Side chain choices in a minibinder for a DUF1795 protein

The starting design is a 63-residue minibinder that rests its first helix and several strands against a DUF1795 domain-containing protein from Chloroflexota. All structures here are computer models, and the effects on binding are predicted from them, not measured.

Target: MAFLITKEWLIDLSEDFDSRVEEGKLIYWKAGITVIAVPFRLPEETDKLSLLKQIQEKMPADTLETMVSTKGKLVGLGYTRINNEQNEIKRLSLYTFTASDTSCLQIAFYLDNPDDLPWAKSVWEHLIFHPAE

Starting binder: RLTAAEEAAANAYMFGRDLGDPDITDVRIDGRFDEDGVAHVRVRLKVNGKPATFEYELVHKRV

The two are predicted to dock like this:
Amino acid sequence: MAFLITKEWLIDLSEDFDSRVEEGKLIYWKAGITVIAVPFRLPEETDKLSLLKQIQEKMPADTLETMVSTKGKLVGLGYTRINNEQNEIKRLSLYTFTASDTSCLQIAFYLDNPDDLPWAKSVWEHLIFHPAE
Amino acid sequence: RLTAAEEAAANAYMFGRDLGDPDITDVRIDGRFDEDGVAHVRVRLKVNGKPATFEYELVHKRV
């Protein structure tokens, strides 16, 4: 099943996700999984590889894993962390940045069960960008 | 106008604290829904003290 995030970005999430817009963010959620998406416009002269390198240079010191994605003209950077929520609860998060020539889509995945990480990576790697005409 | 690095920081405002960029300040977010349920979002912020504005639309629609 696909959701339009914007006129140009599609995310493939299962039918059982609920969704809402809150404070400029698109939130998809079900039990144990939260997905947050924010789109950005890239300035005309942006070198998308250089942009991702700058993001990579600023990643938190407690980053566990860093990964890259390439699909057609889309390039992506992802990194994981263990977040302590409410002091005693640890969650695996995957923060991703996917850039076309004109847009960067930021998606964060918050996972109660780390066994869902391969699923989150697959969702990120299958993002679709259709430029508006 | 903003540099490419400053645009990256502004584009990452949702994750800005996690990016370790202390120069993103004064973030204000306004949004409204139109007749079709599309959210029109305006983010106003400062990047290295320079005002910047992003605008985007969230369609929020199953296809």

The binder's helix lies against target Val38, Phe40 and Gln106, while its first three strands cover the region around target Val21 and Gly24. Its fourth strand pairs, backbone to backbone, with the target's N-terminal strand. Each round compares a substitution in the binder with the current lead, initially this design.

Problem: What does Gly20Tyr do to predicted affinity for the target?

Solution: It leaves it about unchanged, so the lead stays. This loop glycine only grazes target Lys58, and tyrosine finds no lasting partner. Elsewhere, binder Phe54 loses contact with target Phe40 at no evident cost.

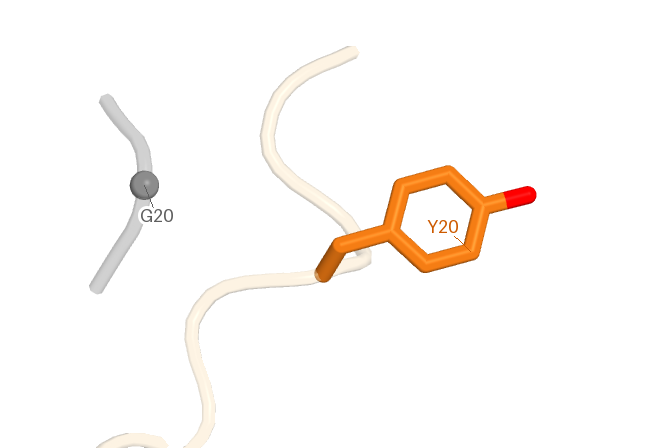
Gly20Tyr, with the old binder overlaid on the new pose, shows the old residue in gray and the new in orange; target residues, blue in close-ups, are too distant to appear. In every panel, a dashed line is a polar contact in that particular model; the text goes by what most predictions agree on, which may be fewer bonds.

Problem: If we make Tyr56Met, do we lose affinity?

Solution: Yes, predicted affinity falls. In the binder's third strand, tyrosine hydrogen-bonds to the backbone of target Gly24 and rests against target Gly24, Val38 and Pro39. The variant cannot be placed reliably, plausibly because methionine has neither the ring nor the hydroxyl.

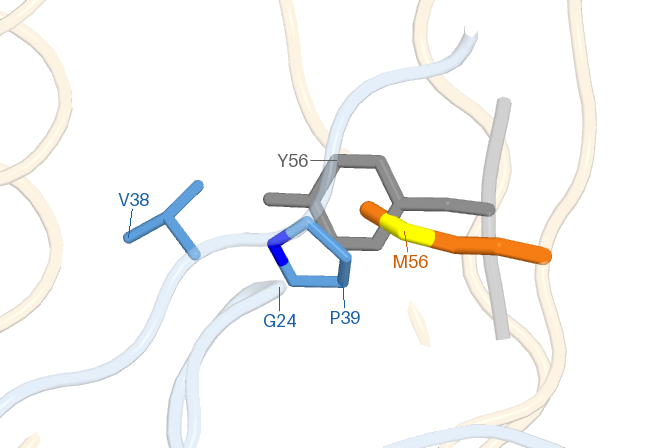
Tyr56Met is shown with target Gly24, Val38 and Pro39.

Problem: Does Asp18Glu compromise binding relative to the current lead?

Solution: No, it roughly matches the lead in prediction and is not adopted. The loop aspartate skims target Pro60, Arg81 and Tyr95. Glutamate, one carbon longer, lies against that tyrosine and hydrogen-bonds to it, but the added contact brings no clear benefit.

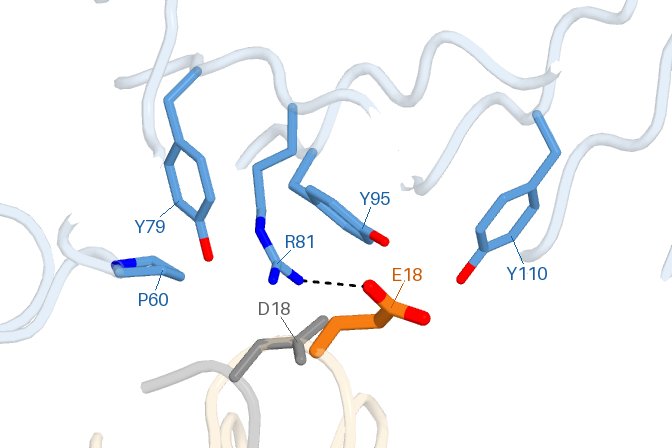
Asp18Glu is shown with target Pro60, Tyr79, Arg81, Tyr95 and Tyr110.

Problem: Does Lys61Phe raise, lower or preserve binding to the target?

Solution: It lowers predicted binding. This lysine in the fourth strand makes a backbone hydrogen bond with target Leu4, and the variant has no dependable fit. Phenylalanine offers the same backbone groups, so that contact does not explain the loss.

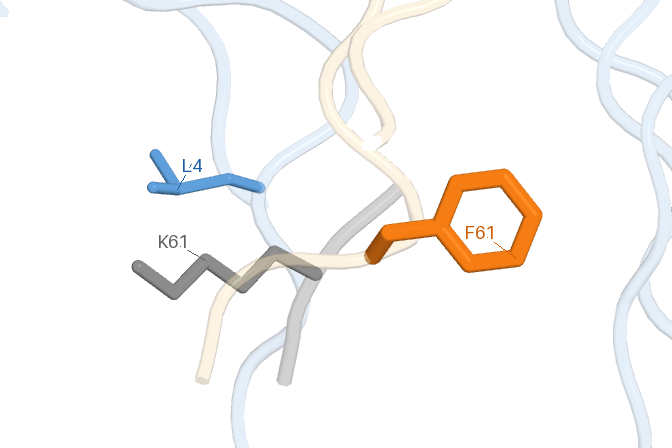
Lys61Phe is overlaid on the earlier pose beside target Leu4.

Problem: Is binding preserved, improved or reduced following Val41Ala?

Solution: Modelled binding is reduced. From the binder's second strand, valine covers target Gly24; with alanine, the binder's placement becomes uncertain. Glycine has no side chain to offer, so the binder probably has to supply the bulk here.

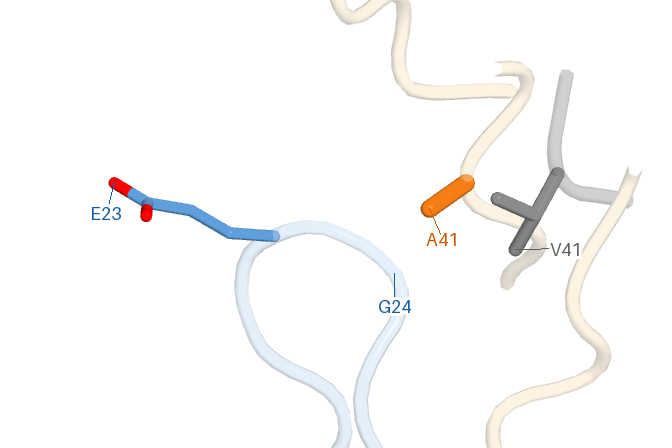
Val41Ala is overlaid on the earlier pose beside target Glu23 and Gly24.

Problem: Is Glu57Arg an upgrade over the current lead for binding?

Solution: No, it is a predicted downgrade. This glutamate in the third strand forms a salt bridge with target Lys7. Arginine would put two positive charges together, which may be why no convincing complex emerges.

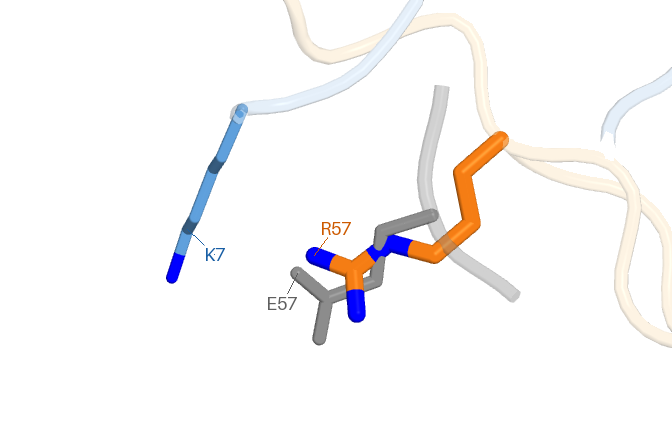
Glu57Arg is overlaid on the earlier pose beside target Lys7.

Problem: What does Tyr56Val do to affinity for the target?

Solution: It lowers computed affinity and leaves the binding arrangement unsettled. Valine suits a strand, but its short side chain cannot replace the hydrogen bond to target Gly24 and offers less surface to target Val38 and Pro39. Together with methionine, it suggests that hydrophobicity alone is insufficient here.

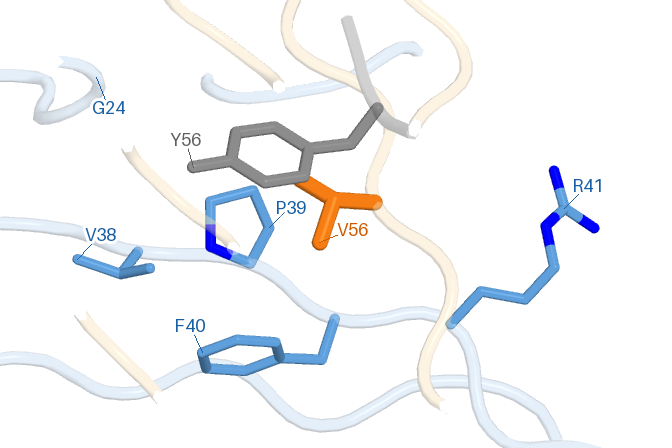
Tyr56Val appears with target Gly24, Val38, Pro39, Phe40 and Arg41.

Problem: If we make Leu58Trp, do we lose affinity?

Solution: Yes, affinity is expected to fall. Leucine projects from the third strand to sit among target Val21, Lys25, Leu26 and Pro39. Tryptophan yields no trustworthy placement, perhaps because its double ring is too large for that space.

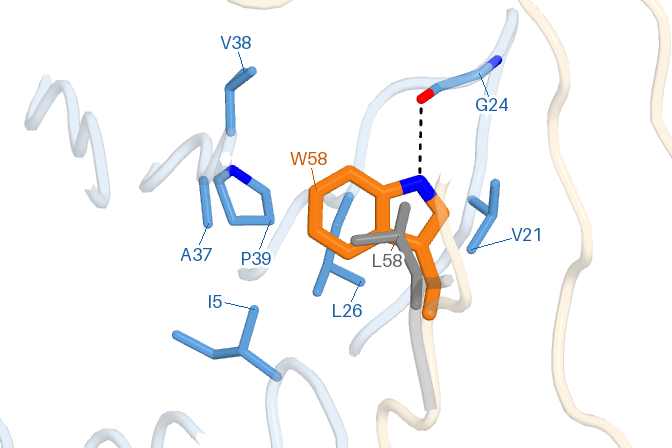
Leu58Trp appears with target residues including Val21, Leu26 and Pro39.

Problem: Does His60Phe compromise binding relative to the current lead?

Solution: Yes, it compromises predicted binding. In the fourth strand, histidine pairs with the backbone of target Leu4, hydrogen-bonds to target Ser19 and the backbone of target Arg20, and touches target Val21 and Leu26. The variant has no well-defined fit, probably because a phenyl ring cannot make histidine's side chain hydrogen bonds.

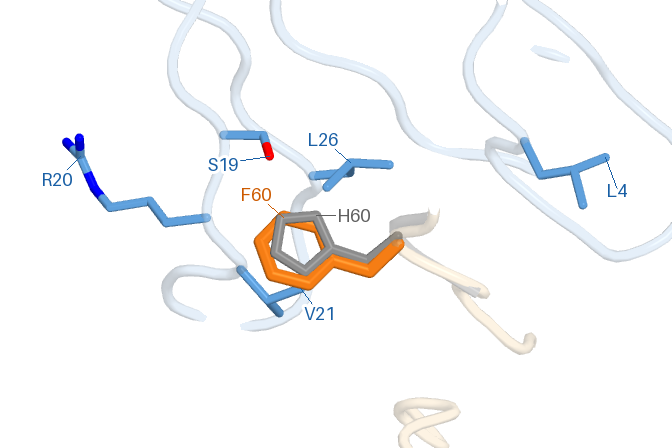
His60Phe appears with target Leu4, Ser19, Arg20, Val21 and Leu26.

Problem: Does Asn11Met raise, lower or preserve binding to the target?

Solution: It raises predicted binding, and the variant becomes the current lead. Asparagine, on the first helix, rests against target Phe40. Methionine keeps that contact, reaches target Leu51, Cys104 and Gln106, and makes a backbone hydrogen bond to that glutamine. A longer, flexible, nonpolar side chain seems to suit this largely hydrophobic patch.

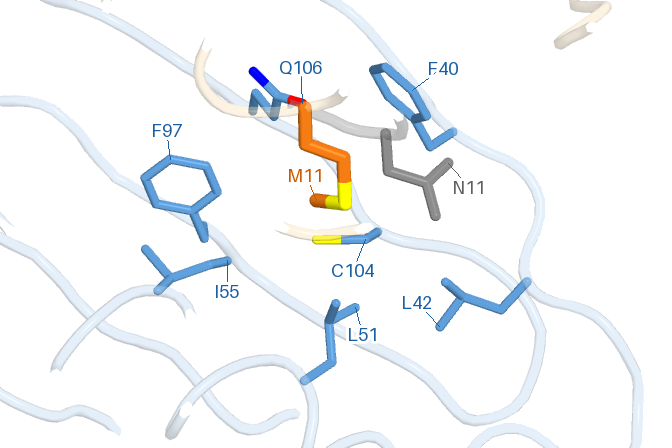
Asn11Met appears with target residues including Phe40, Leu51, Cys104 and Gln106.

Problem: Is binding preserved, improved or reduced following Arg17Asn?

Solution: Predicted binding is preserved, and the lead carrying Met11 stays. The loop arginine leans on target Tyr95 but lies near the like charge of target Arg81. Asparagine keeps the tyrosine contact and hydrogen-bonds to target Tyr79 and Arg81, yet this seemingly better chemistry gives no clear gain.

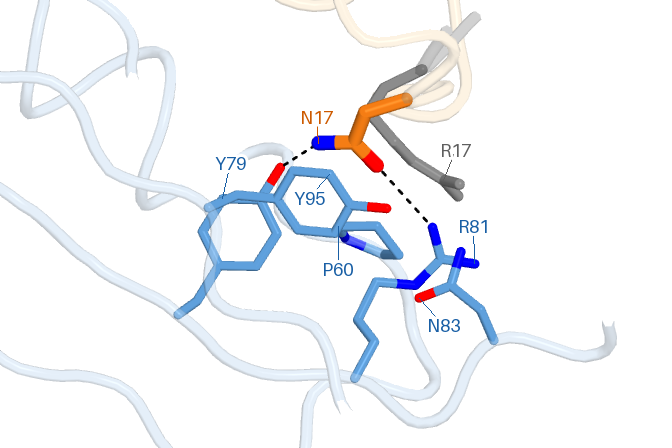
Arg17Asn is shown with target Pro60, Tyr79, Arg81, Asn83 and Tyr95.

Problem: Is Arg17Asp an upgrade over the current lead for binding?

Solution: No, it is a predicted sideways move. Aspartate removes the positive charge near target Arg81, but loses target Tyr95 and settles on no other partner. Both substitutions suggest that little depends on this side chain.

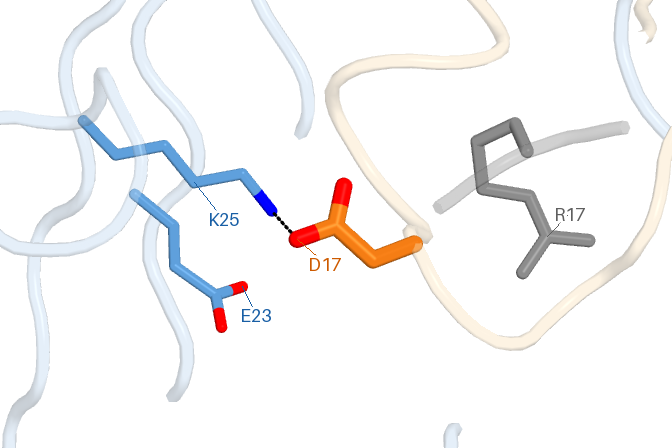
Arg17Asp is shown near target Glu23 and Lys25, with the old binder overlaid on the new pose.

Problem: What does Leu58Lys do to affinity for the target?

Solution: It lowers predicted affinity sharply, leaving no reliable bound arrangement. Lysine would bring a charge among target Val21, Leu26 and Pro39, close to target Lys25. Taken with tryptophan, this suggests the site needs both moderate size and nonpolar character.

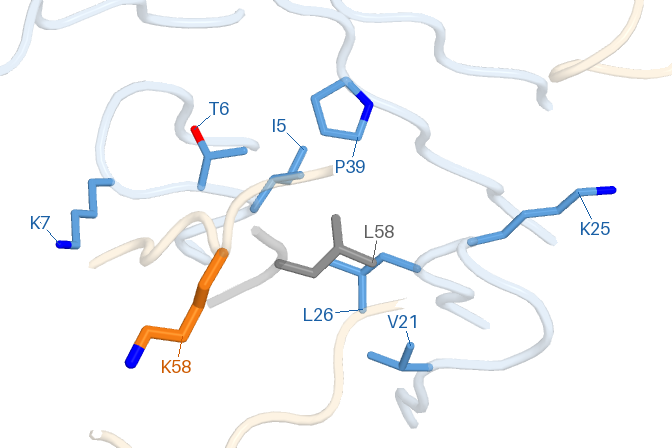
Leu58Lys is overlaid on the earlier pose, with target residues including Val21, Lys25, Leu26 and Pro39.

Problem: If we make Pro22Ser, do we lose affinity?

Solution: No, computed affinity is kept, and the lead is unchanged. Neither residue holds a persistent contact with the target, and proline's rigidity appears dispensable in this loop.

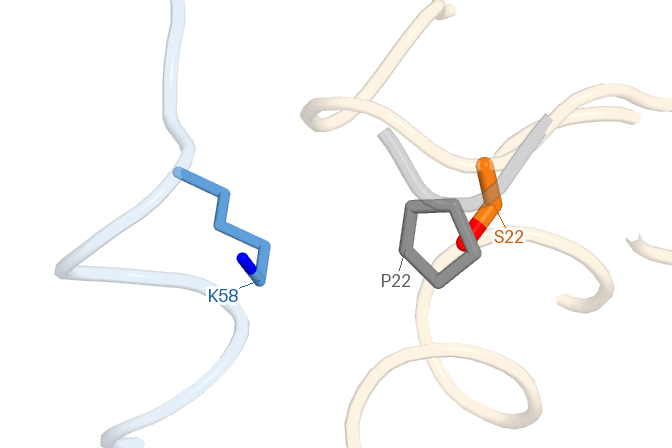
Pro22Ser is shown with target Lys58.

Problem: Does Met14Phe compromise binding relative to the current lead?

Solution: No, it is predicted to match the lead, which keeps methionine. Both residues at this helix position touch target Val38 and Phe40 and make a backbone hydrogen bond to target Lys25. The ring adds packing against that lysine, but binder Ala5 loses target Gln54 and binder Arg17 loses target Tyr95, so the changes may cancel.

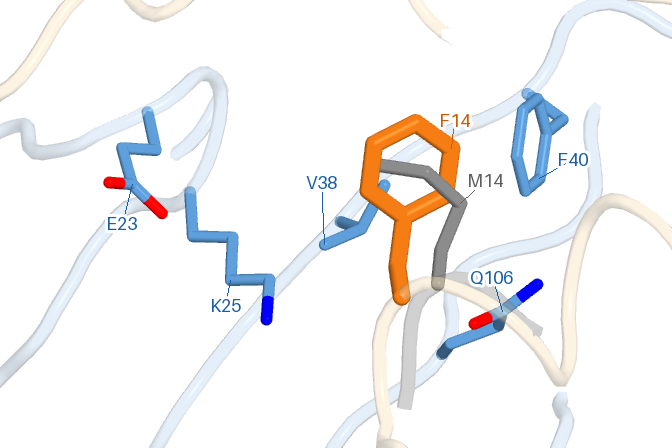
Met14Phe appears with target Glu23, Lys25, Val38, Phe40 and Gln106.

Problem: Does Ala8Val raise, lower or preserve binding to the target?

Solution: It greatly lowers predicted binding. Alanine on the binder's first helix sits against Ile55 in a target helix, and the valine variant cannot be positioned with confidence. The helices probably approach too closely to admit a branched side chain.

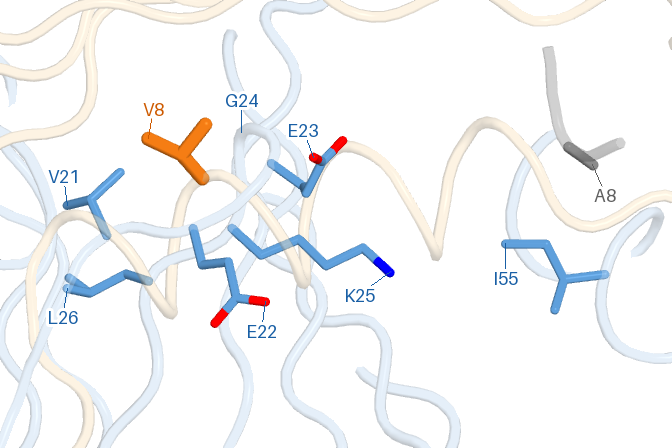
Ala8Val is overlaid on the earlier pose, with target Ile55 and Val21 through Leu26.

Problem: Is binding preserved, improved or reduced following Arg1Lys?

Solution: Modelled binding is preserved, and the lead stays. The terminal arginine forms a salt bridge with target Glu45, which lysine does not maintain despite its equal charge. Binder Met14 also loses its hydrogen bond to target Lys25 and its contact with target Phe40, so these interactions appear expendable.

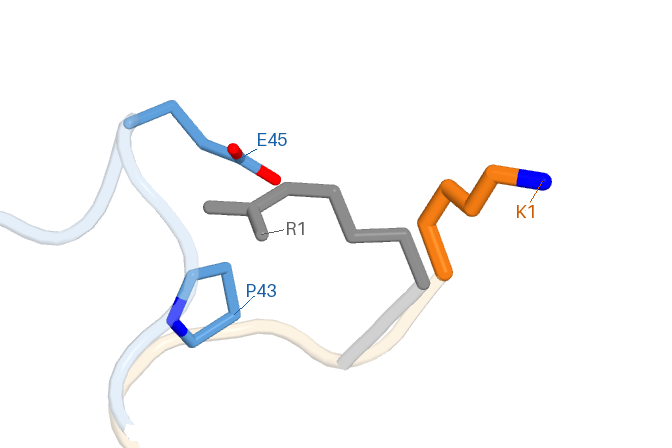
Arg1Lys is shown with target Pro43 and Glu45.

Problem: Is Ala10Val an upgrade over the current lead for binding?

Solution: Yes, it is a large predicted upgrade and becomes the lead. Both residues at this helix position merely brush target Phe40, so direct contact does not explain the gain. Elsewhere, binder Arg1 now touches target Pro43, binder Ala8 reaches target Lys58, and binder Arg17 trades its contact with target Tyr95 for a hydrogen bond to the backbone of target Lys58. Valine may shift how the helix sits.

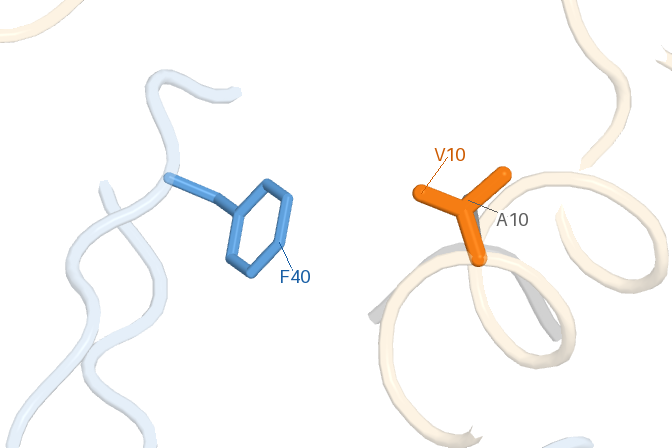
Ala10Val is shown with target Phe40.

The best design overall is Ala10Val/Asn11Met, which has a confidently modelled interface and is predicted to bind far better than the start.

Final binder: RLTAAEEAAVMAYMFGRDLGDPDITDVRIDGRFDEDGVAHVRVRLKVNGKPATFEYELVHKRV

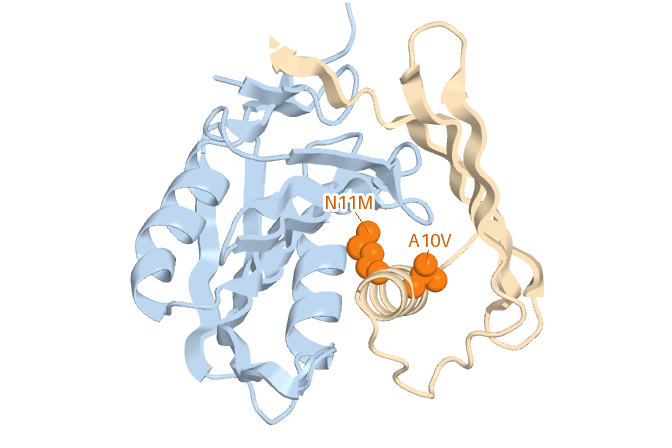
The final complex shows the target in pale blue and the binder in pale orange, with the Ala10Val/Asn11Met side chains as orange spheres.

On the binder's helix, the predictions favor methionine at position 11, reaching target Phe40, Leu51, Phe97 and Cys104, and a small alanine at position 8 against target Ile55. They also favor valine at position 10, though it is tested only alongside Met11 and its role is uncertain. Binder Phe15 packs broadly nearby but is never varied.

On the binder's strands, they favor Val41 to cover target Gly24, Tyr56 and His60 as rings that also hydrogen-bond, and Leu58 as a medium-sized nonpolar anchor. Lysine is preferred to phenylalanine at position 61, within the strand that pairs with the target's backbone. Glutamate is preferred to arginine at position 57, where its salt bridge partner is target Lys7 at the start and target Arg41 in the final model.

The predictions argue against crowding binder positions 8 and 58, putting a positive charge at 57 or 58, shrinking 41, or removing the polar rings at 56 and 60. The substitutions tried at position 14, in the loops and at the N-terminus make little predicted difference, even when they add hydrogen bonds.